Nanobody substitutions against a Flavobacteriaceae DUF6970 protein

The starting design is a nanobody that lies against its target, a DUF6970 domain-containing protein from Flavobacteriaceae, using all three CDRs and part of its framework.

Target sequence: MKKLTLIICIILSISSCEKNDDEINYPTCLQTRINNFIENYGVQNPRSNIKKYTYQNQSVYIFYANNVSDEHFSVIDENCNTICSFGSIAGNNTCDNWESAELIETVWTDNR

Starting design: EVQLVESGGGLVQAGGSLRLSCVASGIDFNDDDDAWYRQPPGNERDWVATIFRDHITYADSVKGRFTVSRDNAKNTLYLQMNSLEPEDTATYYCWDGDYIIWGQGTLVTVSS

This is the structural model for those sequences.
């Protein structure tokens, strides 16, 4: 009884610290892309990460692989569909008014 | 399993032409944000061209000589390289921005 109660309290404390699942604030479909990246590529410097933005009244995500110096970025919606892209030295930009996007947070970092 | 496989590289004389192919498996290109990069011997990987839906952009060094196209029915990205110069010698990589994945590369050697 006491030991079981102690385990329940520890579980409840861990439940109040469900921060790792709540800290993953990105669509589940991006998890597959993260896993593929981790399986195929090593740790980068600076670390690869995913950032969340508000853009044109919707949540969007950019995967910063940081594995090439002239990186090109896809802007991905909540359904993991690319809605536009920008970056590279040649100035590829199909994102109307990307400068107006507001960075919300980093939602994933490669901490290997 | 998601995979990109480049082919069509080889040895060619200056002024010649090559057509590179990149076949995807495990994903569909589906007008994704796709690109070609190249890595000259002993150098960093450089951006060459990007295609997103109907938008195609080229690095200044290849503009007018290289053409990107995509055949979604064959799930294949192409790079037509004309008027090749020794400076075009590199390993060429295709890249998919939706899945953040590279192919293994195909070597192009342009001899003078």
């Amino acid at each position: 009884m006491k030991k079981l109660t102690l385990i329940i309290c520890i579980i409840l404390s861990i439940s109040s610290c469900e921060k790792n699942d709540d800290e993953i604030n990105y669509p589940t479909c991006l998890q597959t892309r993260i896993n593929n990246f981790i399986e195929n590529y090593g740790v980068q410097n600076p670390r690869s990460n995913i950032k969340k933005y508000t853009y044109q009244n919707q949540s969007v995500y950019i995967f910063y692989a940081n594995n090439v110096s002239d990186e090109h970025f896809s802007v991905i919606d909540e359904n993991c569909n690319t809605i536009c892209s920008f970056g590279s030295i040649a100035g590829n930009n199909t994102c109307d008014n990307w400068e107006s996007a507001e960075l919300i947070e980093t939602v994933w970092t490669d901490n290997r | 399993e998601v995979q990109l496989v480049e082919s069509g590289g080889g040895l060619v004389q200056a002024g010649g032409s090559l057509r590179l192919s990149c076949v995807a498996s495990g994903i569909d290109f589906n007008d994704d944000d796709d690109a070609w990069y190249r890595q000259p011997p002993g150098n960093e990987r450089d951006w060459v061209a990007t295609i997103f839906r109907d938008h195609i952009t080229y690095a200044d060094s290849v503009k007018g000589r290289f053409t990107v196209s995509r055949d979604n029915a064959k799930n294949t990205l192409y790079l037509q390289m004309n008027s090749l110069e020794p400076e075009d010698t590199a390993t060429y990589y295709c890249w998919d921005g939706d899945y953040i994945i590279w192919g293994q590369g195909t070597l192009v050697t342009v001899s003078s």

Numbering is sequential along each chain and follows no antibody scheme. In CDR1, binder D33 hydrogen bonds to target H72 and S74. In CDR2, F52 and R53 meet the stretch around target T82, while in CDR3, Y99 lies against target R33 and I100 against target F37 and F63. Framework residues Y37, E44, R45, W47 and W102 gather around the target's V68 to D70 loop. All the structures and binding changes here are computed from modelled interfaces, and none is measured.

1. I100M is predicted to bind more weakly than the starting design. The CDR3 isoleucine rests against target F37 and F63, whereas the methionine variant cannot be placed reliably. A flexible, unbranched chain may fit these rings less well, and the start remains the running best.

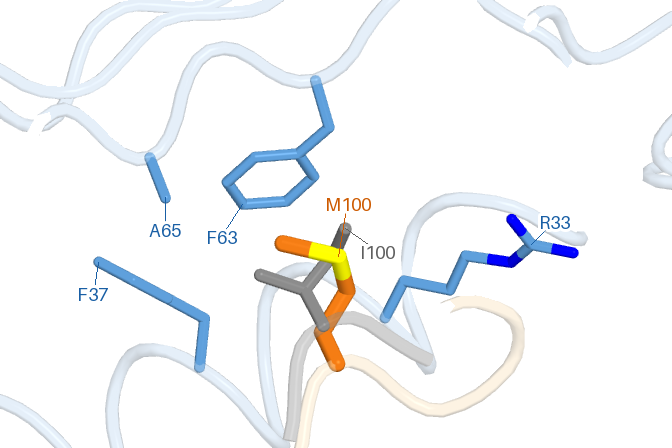
I100M beside target F37 and F63, with the old side chain in gray, the new one in orange and target residues in blue. Dashes in these pictures mark polar contacts in a single prediction; the text goes by what most predictions agree on, which may be fewer bonds.

2. With F52L in CDR2, predicted affinity increases greatly. Phenylalanine touches target T82, I83, C84 and T94, and leucine keeps only T82 and C84. Elsewhere, binder Y37 trades a hydrogen bond to the target's D70 backbone for one to H72. The smaller hydrophobe may let the surrounding interface settle better. L52 is carried forward.

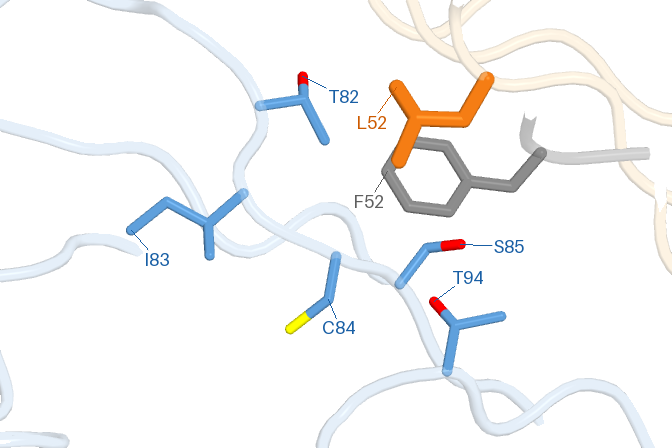
F52L with target T82, I83, C84 and T94.

3. D33L and G97E together give much lower predicted affinity and are dropped. Binder D33 hydrogen bonds to target H72 and S74, and G97 just grazes target R33 and S74. The variant has no dependable pose. Leucine cannot make those bonds and glutamate may crowd the glycine's space, so either could be responsible.

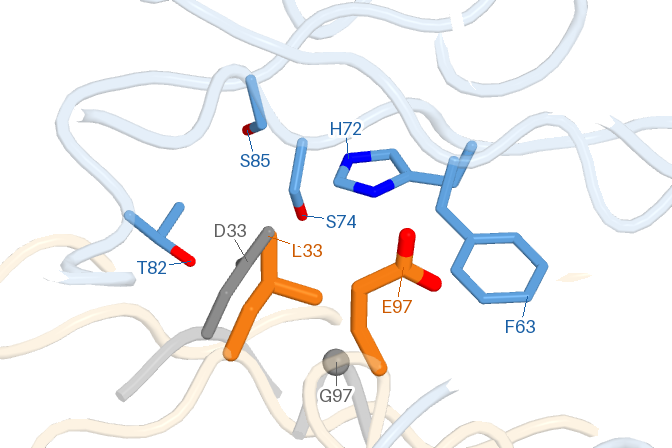
D33L and G97E near target H72, S74 and T82.

4. The CDR3 pair D98N and I101E is predicted to bind more tightly. Binder position 98 exchanges a salt bridge with target R33 for hydrogen bonds to R33, T82 and the C80 backbone. Position 101, previously resting on target N40 and Y41, keeps Y41 and hydrogen bonds to N36 and N40. Both side chains seem suited to their polar surroundings, though neither can be credited alone. Both join the running best.

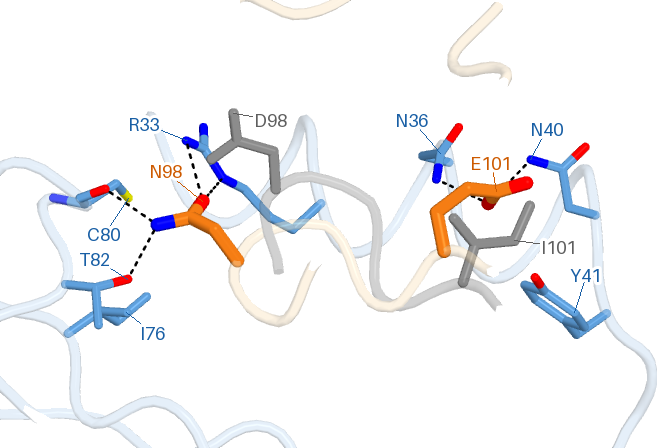
D98N and I101E among target R33, N36, N40, Y41, C80 and T82.

5. Combining D33N, I100F and E101D decreases predicted affinity sharply. N33 keeps the hydrogen bonds to target S74 and S85 but loses H72, and the shorter D101 loses those to target N36 and N40. F100 reaches beyond target F37 and F63 to Y41 and A65. The lost polar contacts may outweigh this wider coverage, or the ring itself may fit poorly. None is kept.

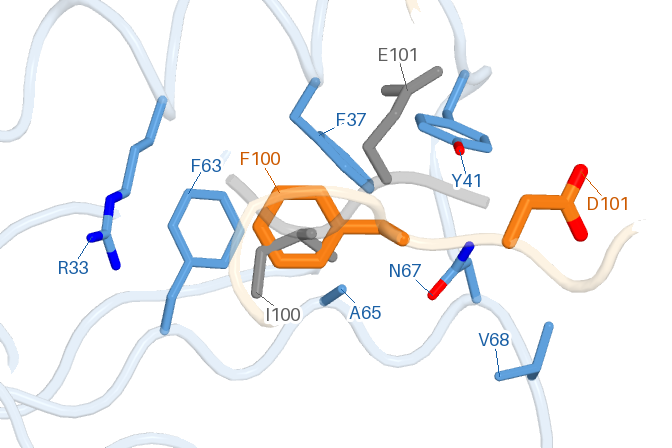
I100F and E101D with target F37, Y41, F63 and A65.

6. D33E with Y99G is predicted to bind far more weakly. In the running best, D33 bonds to target H72, S74 and S85, while Y99 lies along target T32 and R33 and hydrogen bonds to R33. The new contacts are uncertain, but a longer acid could misplace its carboxylate, and glycine both removes a side chain and loosens CDR3.

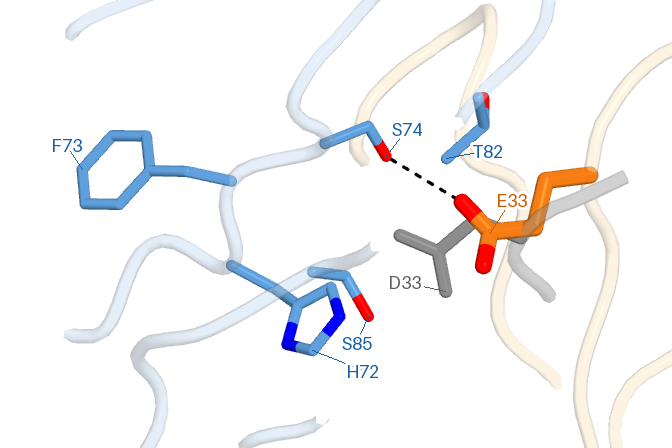
D33E beside target H72, S74 and S85.

7. Predicted affinity is much lower with N98T alone. Threonine touches target R33 and bonds to it through the binder backbone, but asparagine's side-chain hydrogen bonds to target R33, T82 and the C80 backbone disappear. The short, branched side chain probably cannot span these partners as the amide does, so N98 stays.

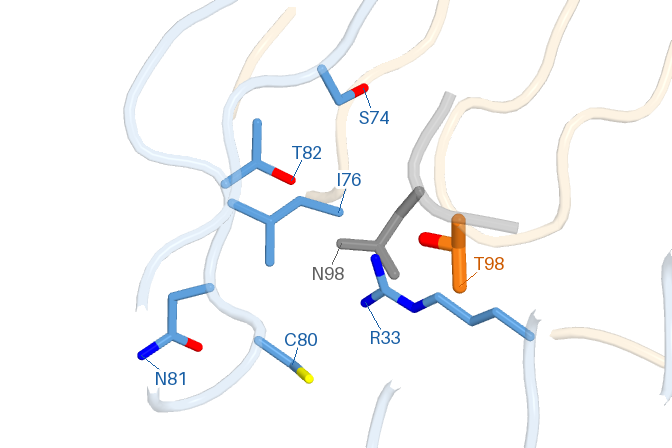
N98T with target R33, C80 and T82.

8. The single substitution D33F causes a large decrease in predicted affinity. The ring lies against target S74 and S85, replacing aspartate's hydrogen bonds to those residues and H72. Binder T50 also loses touch with target H72. In this sequence background, the ring's contacts apparently do not repay the losses.

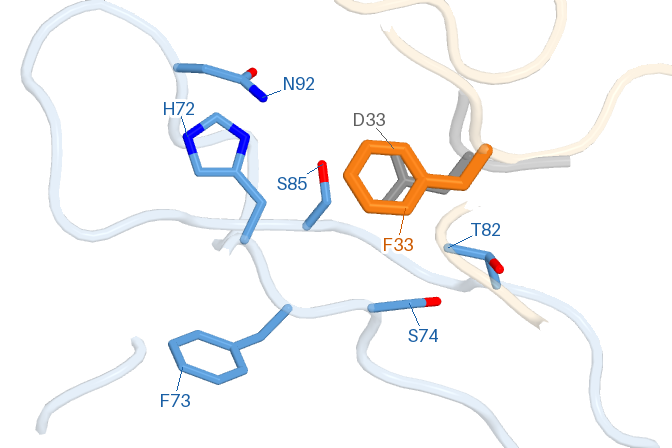
D33F near target H72, F73, S74 and S85.

9. A variant carrying L52W and W95S is predicted to bind much more weakly. Binder L52 sits against target T82 and C84, and W95 against target H72, but no trustworthy arrangement emerges for their replacements. Tryptophan may be too bulky where leucine outperforms phenylalanine, and serine may leave H72 uncovered.

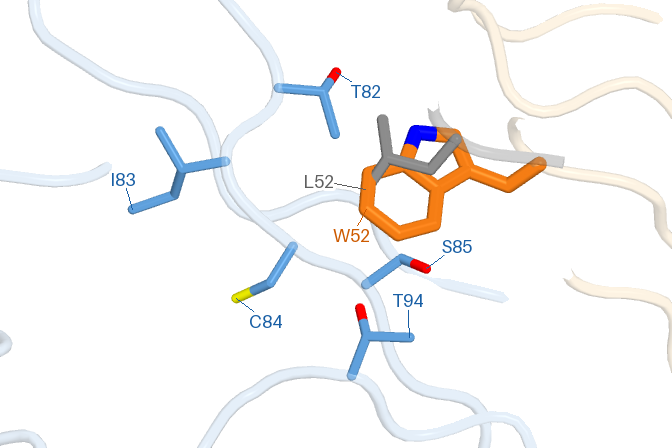
L52W with target T82, I83 and C84.

10. For D33Y plus Y99V, predicted affinity is far lower. The pair removes the carboxylate that bonds to target H72, S74 and S85, along with the ring beside target T32 and R33. The variant's placement is unresolved, so contacts cannot show which loss matters more.

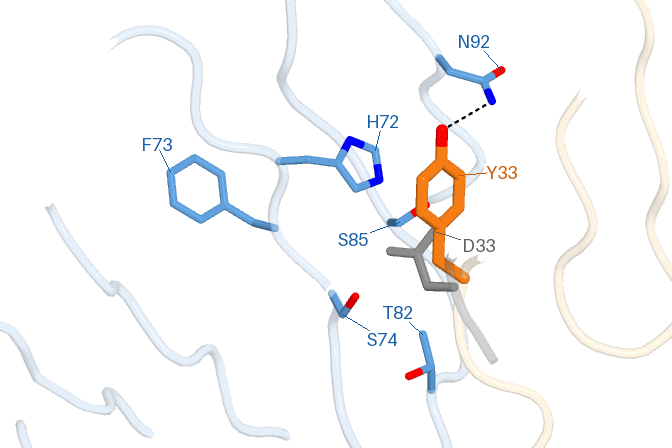
D33Y beside target H72, S74 and S85.

11. Y99E and I100F decrease predicted affinity steeply. The original residues meet target T32 and R33, and F37 and F63, respectively. An acid near target R33 looks attractive on paper, but there is no reliable pose to support a salt bridge. F100 also appears in trial 5, though neither trial isolates it.

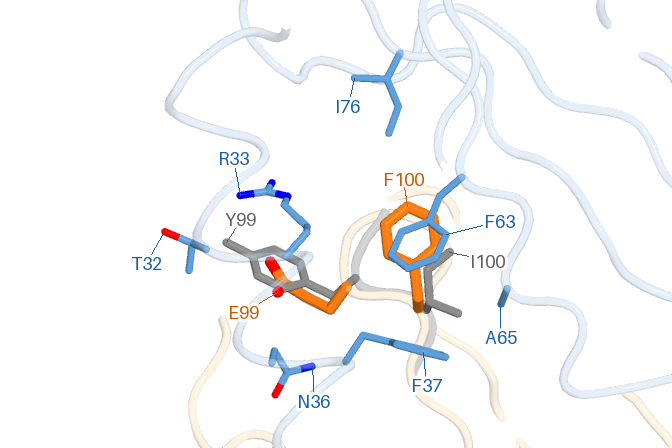
Y99E and I100F among target T32, R33, F37 and F63.

12. With T50V and Y99D, the nanobody is predicted to bind far more weakly. Valine removes the hydroxyl from a residue touching target H72 and N92, and aspartate replaces the ring along target T32 and R33. The new geometry is uncertain, but binder position 99 may need nonpolar surface more than a complementary charge. The running best is still the trial 4 design.

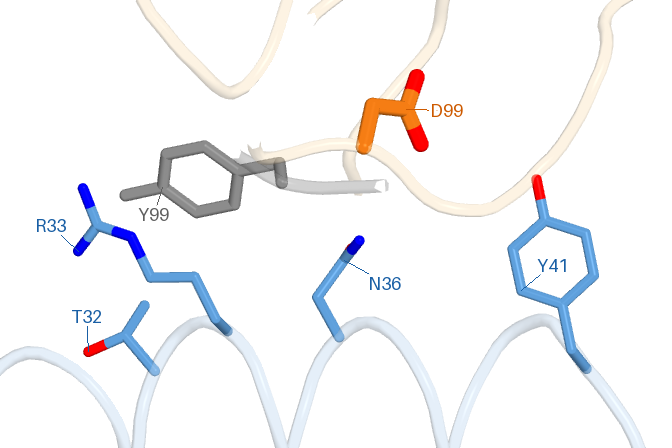
Y99D laid onto the earlier design's pose, with target T32, R33 and N36.

13. Y99M together with E101I increases predicted affinity. Of tyrosine's contacts, methionine keeps only the packing against target R33. Isoleucine gives up glutamate's hydrogen bonds to target N36 and N40 and only brushes N40 and Y41. These local losses do not explain the gain. It may arise elsewhere, as binder Y37 bonds to the target's H72 backbone and binder R45 and T57 meet target V68 and N92. Both substitutions are carried forward.

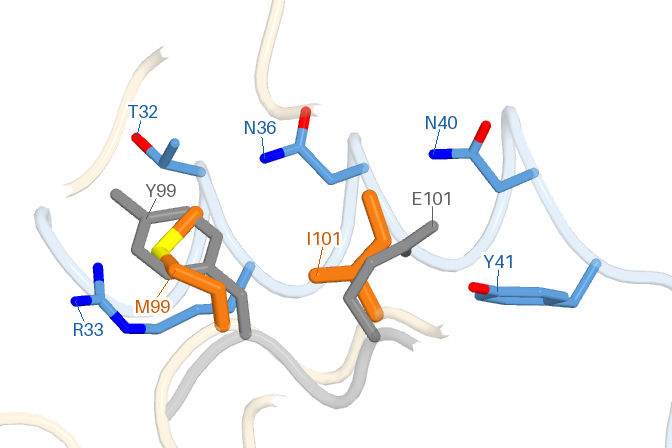
Y99M and E101I with target R33, N36, N40 and Y41.

14. Predicted affinity is much lower after D33F and I100L. F33 spreads over target H72, F73, S74 and S85, at the cost of aspartate's hydrogen bonds to H72 and S74. L100 keeps target F63 but loses F37, and binder N98 loses its bond to the target's C80 backbone. These losses may outweigh the ring's contacts, and the pair is set aside.

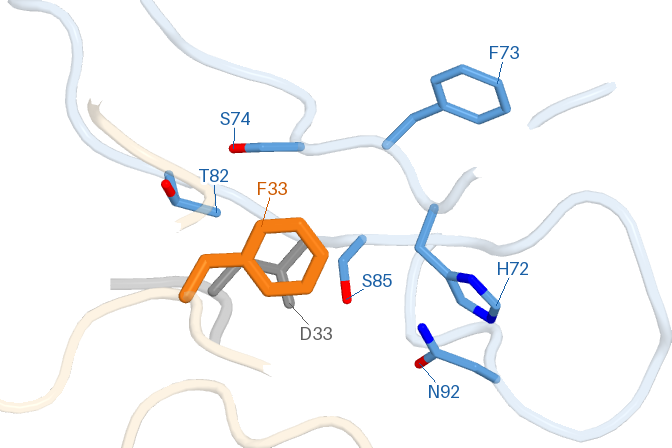
D33F among target H72, F73, S74 and S85.

15. The triple substitution D31N, D33S and G97F is predicted to bind much more weakly. Beforehand, binder D31 has no persistent target contact, D33 bonds to target H72 and S74, and the G97 backbone bonds to S74. The variant cannot be positioned with confidence. A ring in place of glycine could obstruct that close approach, although the other changes may contribute.

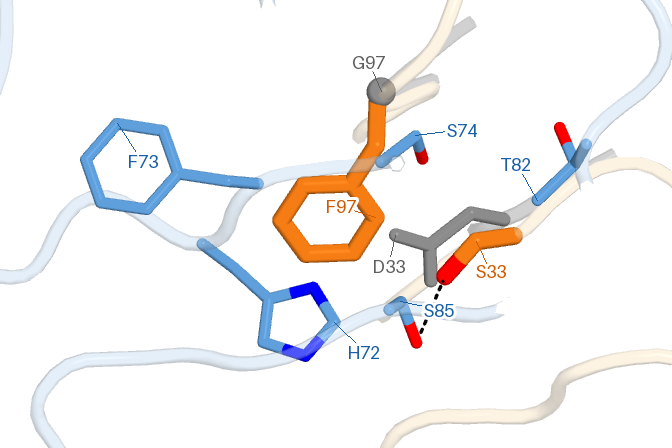
D33S and G97F near target H72, S74 and T82.

16. T50Q with N98W brings a large drop in predicted affinity. Binder position 50 goes from touching target H72 and N92 to hydrogen bonding with S85 and N92. W98 leans on target R33 and C80 but lacks asparagine's side-chain bonds. The nanobody shifts, and its D33 and Y37 lose bonds to the target's D70 to H72 loop, although Y37 gains another. The added bulk probably disturbs the fit.

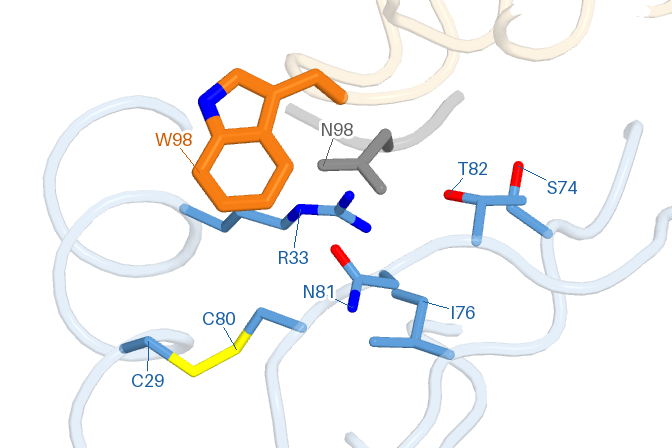
N98W beside target R33, C80 and T82.

17. D33F, D34L and I100L together give higher predicted affinity. As in trial 14, F33 trades hydrogen bonds for contact with target H72, F73, S74 and S85, and L100 keeps only target F63. The sole sequence difference from that trial is D34L, which therefore accounts for the reversal, yet neither residue at binder position 34 steadily touches the target. Leucine may act indirectly, by supporting CDR1 or removing an unfavorable charge. Binder N98 also keeps its bond to target C80 this time. All three enter the running best.

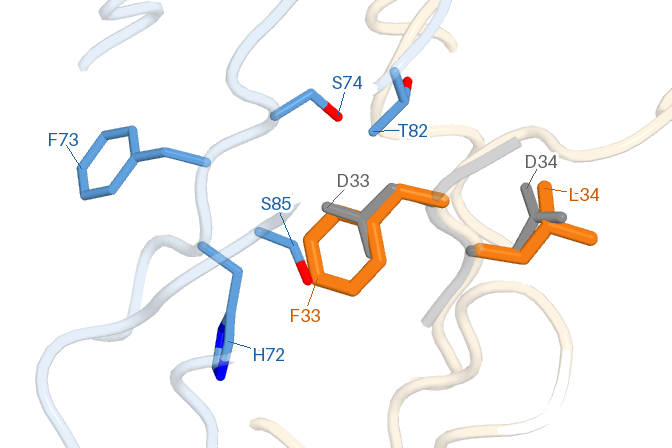
D33F and D34L with target H72, F73, S74 and S85.

18. R53I in CDR2 is predicted to bind far more weakly. Arginine hydrogen bonds to the backbone of target T82 and I83, and the isoleucine variant has no well-defined placement. A short hydrocarbon side chain cannot donate those bonds, which plausibly explains the loss. R53 is retained.

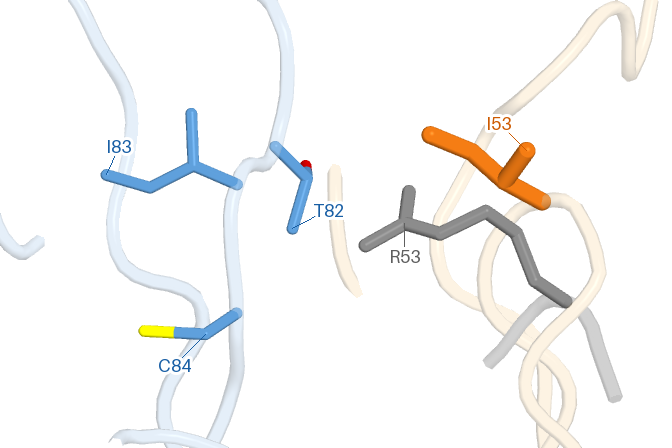
R53I near target T82, I83 and C84.

19. With F33K, T50L and L52I, predicted affinity decreases greatly. K33 contacts only target H72 out of the ring's broad patch, L50 loses its hold on H72, and I52 moves from target T82 and C84 to H72. The nanobody changes position, and binder Y37 loses target V68, D70 and H72. This suggests a general disruption that cannot be assigned to one substitution.

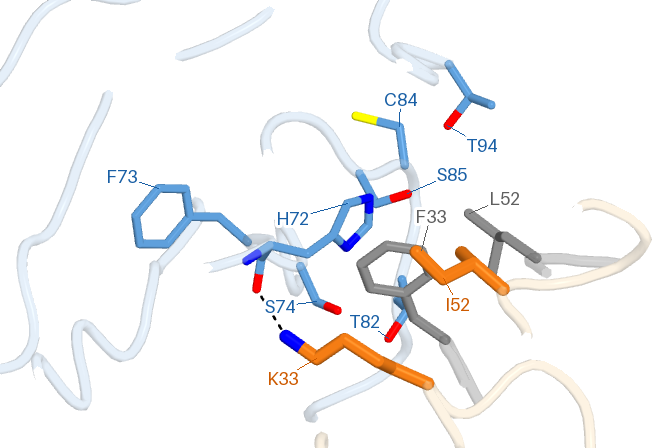
F33K and L52I among target H72, S74, T82 and C84.

The best design overall comes from trial 17. It carries D33F, D34L, F52L, D98N, Y99M and I100L, with position 101 back at its original isoleucine. Its interface is modelled with confidence, and it is predicted to bind much more tightly than the start.

Final design: EVQLVESGGGLVQAGGSLRLSCVASGIDFNDDFLAWYRQPPGNERDWVATILRDHITYADSVKGRFTVSRDNAKNTLYLQMNSLEPEDTATYYCWDGNMLIWGQGTLVTVSS

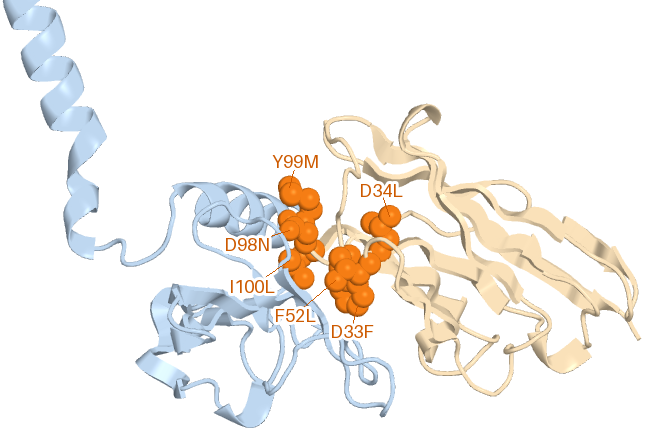
The whole final complex, with the target in pale blue, the binder in pale orange and side chains that differ from the start as orange spheres.

Against this target, the predictions favor a modest hydrophobe and well-placed hydrogen bonding groups around target T82. That means leucine at binder position 52, arginine at 53 to reach the target backbone, and asparagine at 98 to link target R33, C80 and T82. Single substitutions support each of these choices.

Over target H72 to S74, they favor phenylalanine at binder position 33 when leucine occupies 34, and aspartate while D34 remains. In CDR3, the favored design has methionine at 99 against target R33 and leucine at 100 against target F63, while hydrogen bonds from 101 appear dispensable. It keeps binder T50 and W95 on target H72 and G97 beside target S74, although these are changed only in combinations. The framework contacts from binder Y37, E44, R45, W47 and W102 remain part of the interface, with no alternatives tried.

The predictions argue against stripping the polar groups from binder positions 53 or 98, an aromatic ring at 52, methionine at 100, and F33 without L34. Less certainly, since the evidence comes from combined substitutions, they also disfavor large side chains at 97, acids at 99 and phenylalanine at 100.